# Nanobody mutations at the surface of ribonuclease VapC

The starting design is a 112-residue nanobody modelled against bacterial ribonuclease VapC. All structures and changes in binding described here come from computation, not experiment.

Target sequence: MQSVLVDTSVWIDYFGGGARSAALETLIDDNLIVTNELILAELLPYLKIRRQLTVISLLETVRRLPLLIDWQDIIAMQIRCLRSGANGVGIPDLVIAQNALSGAGAIYSLDKHFQLIKRVCPRLVLFA

Starting nanobody: EVQLVESGGGLVQAGGSLRLSCVASGIDVEDGFLAWYRQPPGNERDWVATIFIEYIGYADSVKGRFTVSRDNAKNTLYLQMNSLEPEDTATYYCWDVGSQIWGQGTLVTVSS

Predicted structure:
């Protein structure tokens, strides 16, 4: 089974005990999860300021994909999103999608923006 | 030291509304990683909602009826509960994810 890039939204749900991240426990047990520096950069500053030490420790054990950014591809992806009417997609979402395409089997996210990105990047696999 | 104190519970008829409060000390609600849970009589605690920065998530059973909000000046997290059903009867808790501290709970009873 290919690895799954778990984004910020799933981690927030998981640590809060939510139902939408229920599959995450199995993926962790099977050693299938990955993260990247962008996802960690979105999550860690607020946790560190609030001294959420247990959550920080857990996140820092997750295997990291190298975050190698092809900016020309990011620009092209955003043009396609804007032309298709997907006007809420931010650059961080595109970077995460590109990282998954190059280094993971799927993205696990609760953010609807990845469904919009998949419309213009059909090769992107969304974990159910 | 993190402390969370819930209030606002009580008896309400089905279809009614209540607003629960969770007053925090030792953390700032503004950037807090906080959740609401509920424990129906004789059952385990069930997740209700999570809030962290701009992320808010709700359990399917309450989505559209319950709303989480903050009052940063009062360092208070709110749970606005509308269209209450007897199945919403439970002790409601707020929970700080990072410190793993729970409040004492506030009882909500919804009668038919």

The nanobody sits against a mostly helical patch of VapC. In CDR1, I27 meets target R50, while F33 rests against I12, F15 and L47. CDR2 residues F52, I53 and Y55 together cover target T8, S9, I12 and Y46. In CDR3, W95 and V97 contact target G16 and F15, and the backbone of G98 hydrogen-bonds to Q52. Framework Y37 hydrogen-bonds to the target's G16 backbone, and W47 lies along its G17–A19 loop.

Numbering is sequential along each chain. Every mutation is in the nanobody and is judged against the working design, the best so far.

## F52L + I53E

Both original residues contact target Y46, and F52 also meets I12. The pair is predicted to weaken binding greatly, leaving no reliable pose. Losing an aromatic ring and placing a charge beside Y46 could each spoil the nonpolar contact.

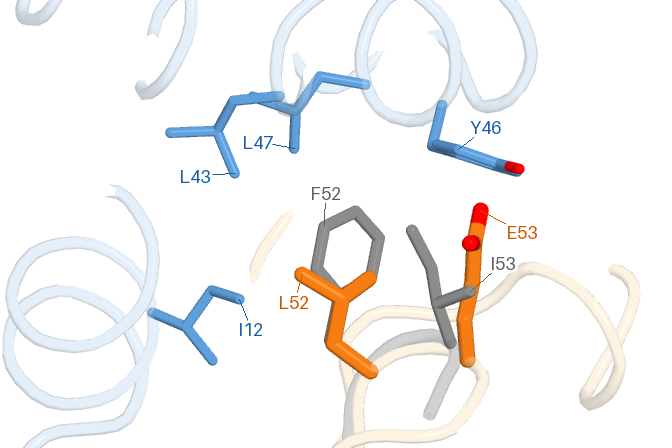
F52L + I53E overlaid on the earlier pose near target I12, L43, Y46 and L47, with old side chains gray, new ones orange and target residues blue. Dashes in these pictures mark polar contacts in a single prediction; a bond that most other predictions lack is treated as absent in the text.

## E54S + G98L

E54 has no consistent target contact, and G98 offers its backbone hydrogen bond to Q52. Predicted affinity is higher, and this becomes the working design. L98 nestles against target L47, R50 and Q52, and V97 gains contact with G16. Since S54 stays clear of the target, the added nonpolar surface of leucine is the likelier cause, though neither mutation is tested alone.

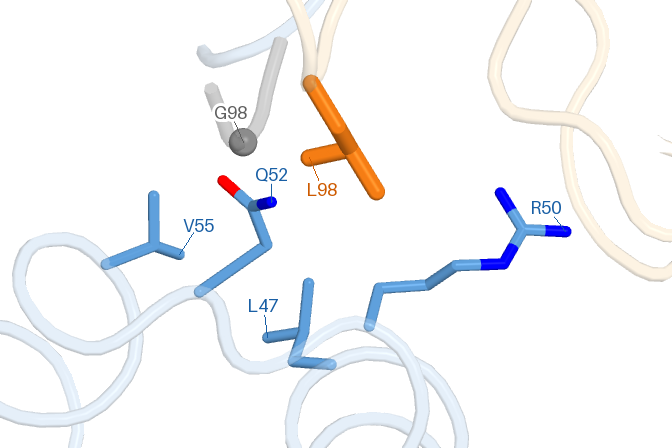
G98L beside target L47, R50, Q52 and V55.

## G32A + Y58D

G32 makes no steady contact, while Y58 grazes target R20. The calculation disfavors this pair. A32 gains nothing, and D58 still only brushes R20, forming no salt bridge despite its opposite charge. The contacts do not explain the decline.

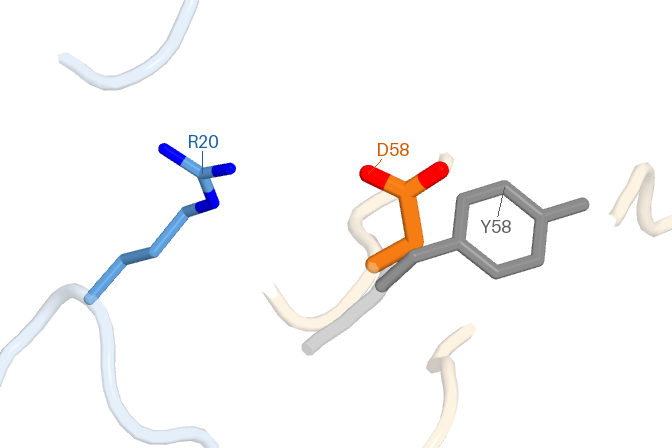
Y58D near target R20.

## T50S + L98F

T50 lightly touches target I12 and G16, and L98 contacts L47, R50 and Q52. This design is expected to be a weaker binder. S50 loses the touch on I12, while F98 keeps the same partners as leucine. The missing methyl group or a poorer fit of the rigid ring could be responsible.

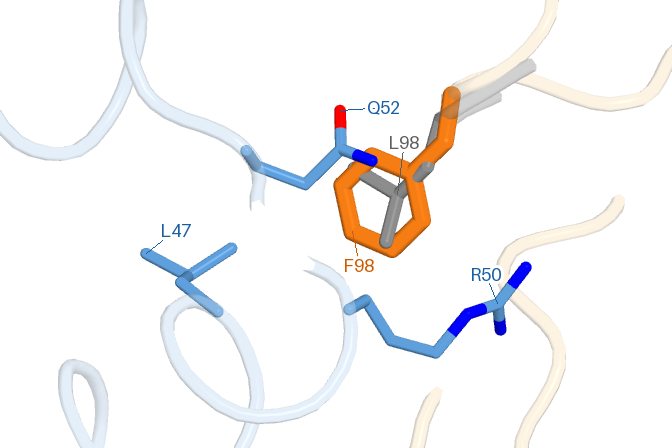
L98F against target L47, R50 and Q52.

## Y55V + G57P

In the working design, Y55 lies against target S9, I12 and L110 and hydrogen-bonds to D13; G57 skims R20. By the model, the variant is far less likely to bind, and its placement is uncertain. Valine lacks tyrosine's reach and hydroxyl, and proline may distort the backbone.

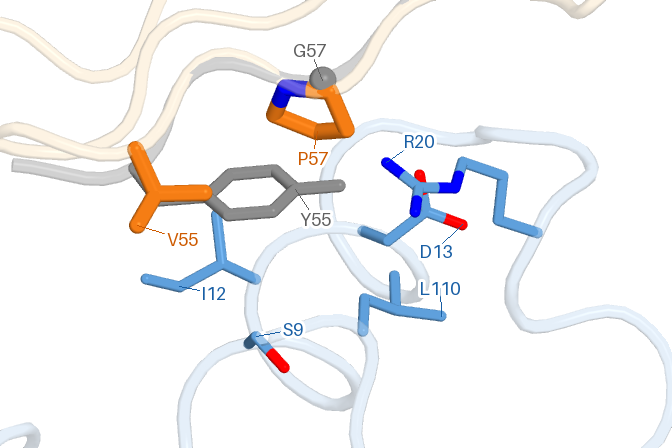
Y55V + G57P overlaid on the earlier pose, with target S9, I12, D13, R20 and L110.

## V97F

V97 sits against target F15 and G16. Predicted affinity falls sharply, and no dependable pose emerges. Because glycine has no side chain, the target's backbone is close here, and there is probably too little room for a phenyl ring.

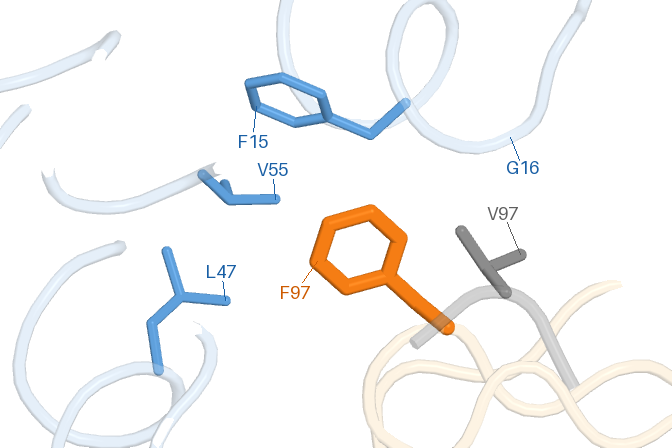
V97F with target F15, G16, L47 and V55.

## D31E + V97W

D31 has no stable partner on the target, whereas V97 meets F15 and G16. The pair is strongly disfavored by the calculation, which cannot settle on a complex. Tryptophan likely repeats the crowding inferred for phenylalanine, although D31E may contribute.

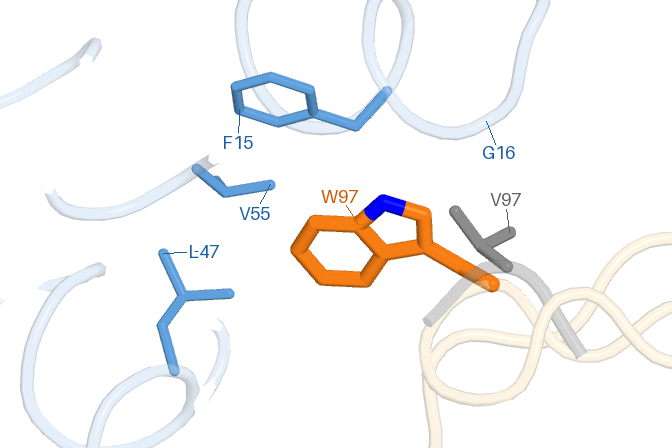
V97W overlaid on the earlier pose beside target F15, G16, L47 and V55.

## F33L

F33 now spans target I12, F15 and G16. Replacing it is predicted to weaken binding. L33 keeps only F15, and a new backbone hydrogen bond from nanobody L98 to target Q52 apparently fails to offset the lost coverage.

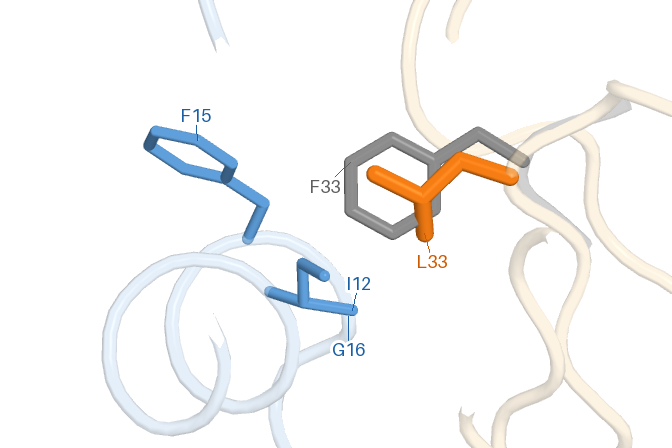
F33L near target I12, F15 and G16.

## T50D + F52G

T50 brushes target I12 and G16, and F52 covers I12 and Y46. The result is expected to be a much weaker binder, with no well-defined pose. Glycine removes the ring entirely, while aspartate brings a charge near nonpolar I12; either could be costly.

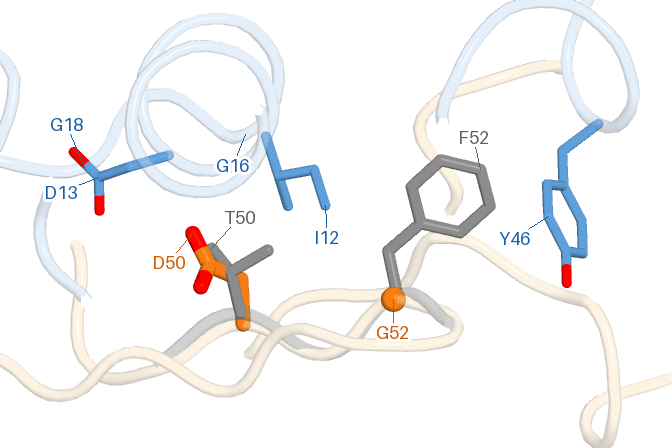
T50D + F52G overlaid on the earlier pose, with target I12, D13, G16, G18 and Y46.

## F33E + V97E

Both original side chains contact target F15 and G16, and F33 also reaches I12. Predicted affinity is far lower, and the model cannot place the nanobody with confidence. Two carboxylates would probably have to shed water on a patch with no positive charge to compensate.

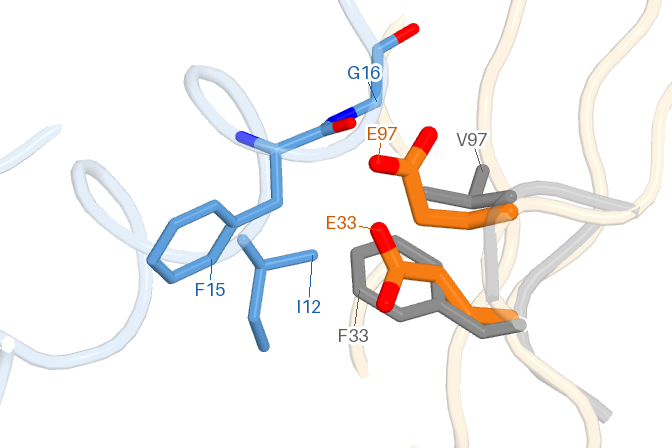
F33E + V97E overlaid on the earlier pose by target I12, F15 and G16.

## Y55I

Y55 contacts target S9, I12 and L110, with a hydrogen bond to D13. This single mutation is predicted to weaken binding severely and yields no trustworthy pose. Nonpolar character alone seems insufficient: like valine, isoleucine lacks both the flat ring and the hydroxyl.

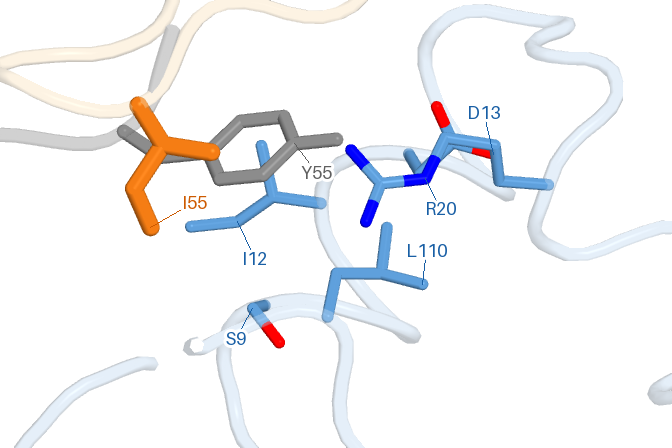
Y55I with target S9, I12, D13, R20 and L110.

## D31S + V97R

D31 makes no lasting contact, and V97 rests on target F15 and G16. The model finds this design much less likely to bind and leaves its position unresolved. Arginine is both long and charged, which fits the idea that position 97 needs something compact and nonpolar, though D31S is not tested separately.

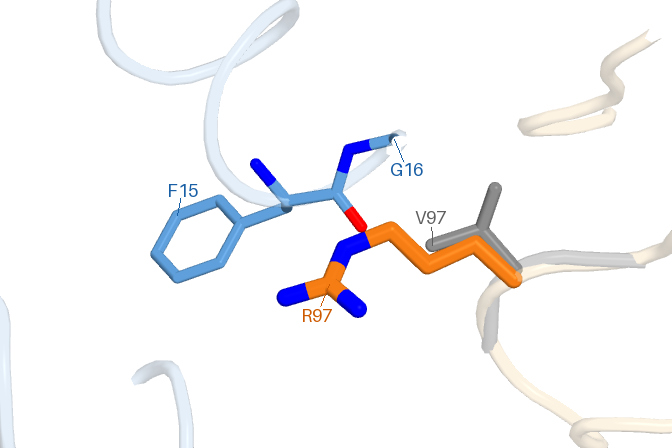
V97R overlaid on the earlier pose next to target F15 and G16.

## F33L + G57I

F33 covers target I12, F15 and G16, while G57 only grazes R20. The calculation favors the pair, which becomes the working design. L33 again keeps only F15, but I57 reaches I12, D13 and L110. Elsewhere, nanobody D31 meets target Y46, Y55 hydrogen-bonds to E42, and the Y58 backbone hydrogen-bonds to R20.

Since F33L alone was disfavored on the same background, the gain points to G57I. Isoleucine plausibly restores the cover over I12 that L33 gives up. Whether G57I would do better with F33 retained is untested.

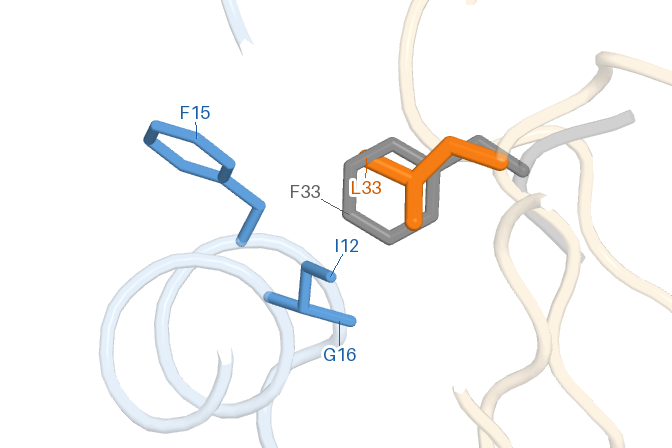
F33L beside target I12, F15 and G16.

## D31Y

D31 now lies against target Y46. The substitution is predicted to strengthen binding and is carried into the working design. Y31 has the same partner, but an aromatic ring probably suits the surface of Y46 better than a small carboxylate does.

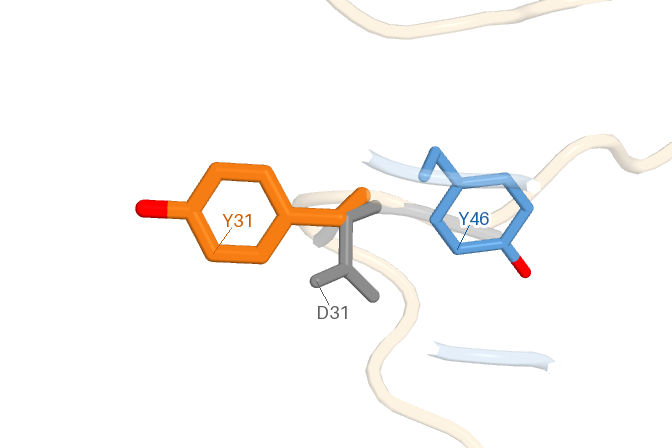
D31Y against target Y46.

## Y55R + V97F

Y55 now contacts target T8, S9 and I12 and hydrogen-bonds to E42; V97 remains on F15 and G16. Predicted affinity drops steeply, with no convincing pose. Arginine could in principle pair with E42, but V97F was already strongly disfavored alone, so this says little about Y55R itself.

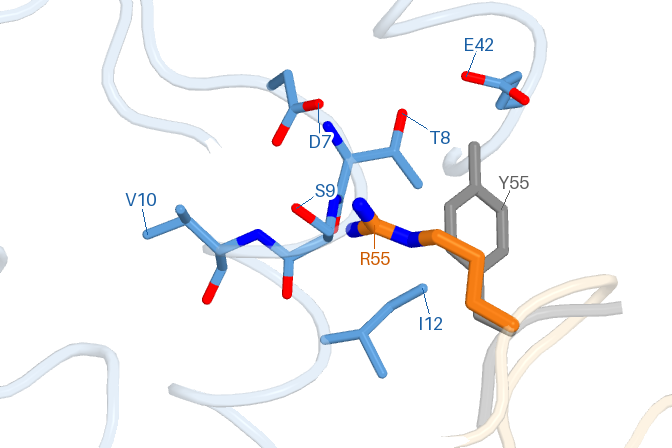
Y55R overlaid on the earlier pose among target D7, T8, S9, V10, I12 and E42.

## G32K

G32 makes glancing contact with target Y46. The mutant is expected to be a far weaker binder, and its pose is indeterminate. Lysine may crowd Y46, repel the nearby target R50, or disturb a loop shape that depends on glycine. Crowding or loop strain would also fit the milder decline with G32A + Y58D.

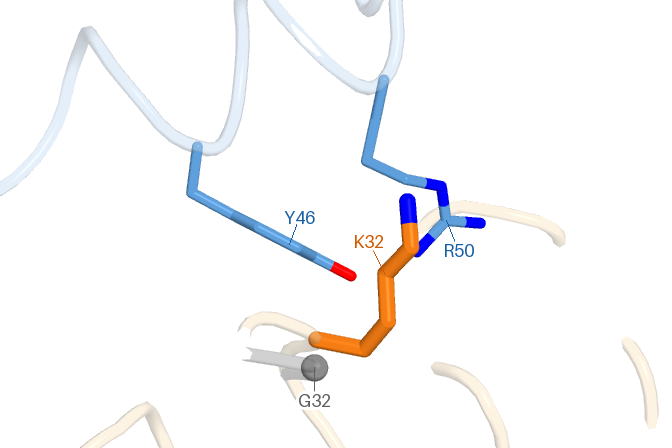
G32K overlaid on the earlier pose near target Y46 and R50.

## L98E

L98 is in contact with target Y46, L47, R50 and Q52. By the model, the mutant is less likely to bind. E98 forms a salt bridge with R50 and still meets Q52, but loses Y46 and L47, while V97 loses G16. The charge pair apparently does not repay the lost nonpolar contact.

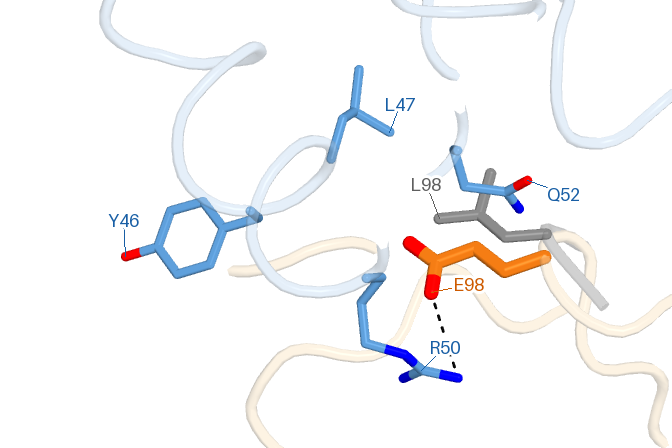
L98E with target Y46, L47, R50 and Q52.

## What the predictions favor against VapC

The best design carries D31Y + F33L + E54S + G57I + G98L. Its predicted affinity is far higher than that of the starting nanobody, and its interface is modelled with confidence.

Final nanobody: EVQLVESGGGLVQAGGSLRLSCVASGIDVEYGLLAWYRQPPGNERDWVATIFISYIIYADSVKGRFTVSRDNAKNTLYLQMNSLEPEDTATYYCWDVLSQIWGQGTLVTVSS

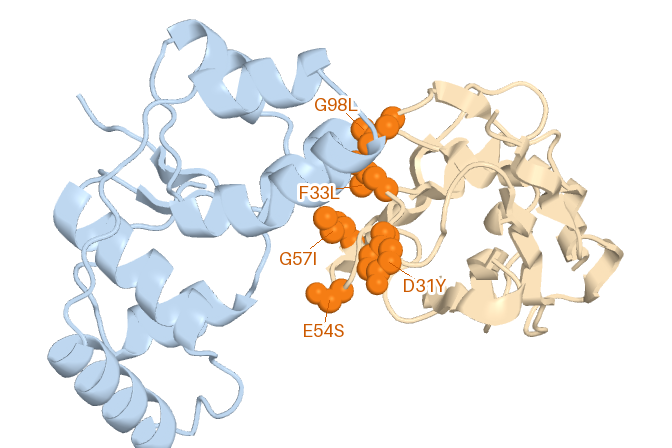
The whole final complex, with the target pale blue, the nanobody pale orange and side chains that differ from the start as orange spheres.

The predictions favor nonpolar coverage of target I12, F15, Y46 and L47. On the nanobody, that means aromatic residues at 31 and 52 against Y46, isoleucine at 57 over I12 and L110, and leucine at 98 reaching Y46 and L47. Position 55 favors tyrosine, which can cover I12 while hydrogen-bonding to an acidic neighbor. Against target F15 and G16, position 97 favors compact valine. Position 33 favors a hydrophobic residue, with leucine succeeding only alongside I57.

Polar contacts complete the modelled interface. Nanobody Y37 hydrogen-bonds to the backbone of target G16 and G17, and D60 and D96 form salt bridges with target R20 and R50, though nanobody K63 puts a like charge near R20. None of these nanobody positions is mutated here, so their value is untested.

The calculations argue against bulk or charge at 97, aliphatic replacements for Y55, lysine at 32, and trading L98 for a salt bridge. They also disfavor removing the F52 ring, although that evidence comes only from paired mutations.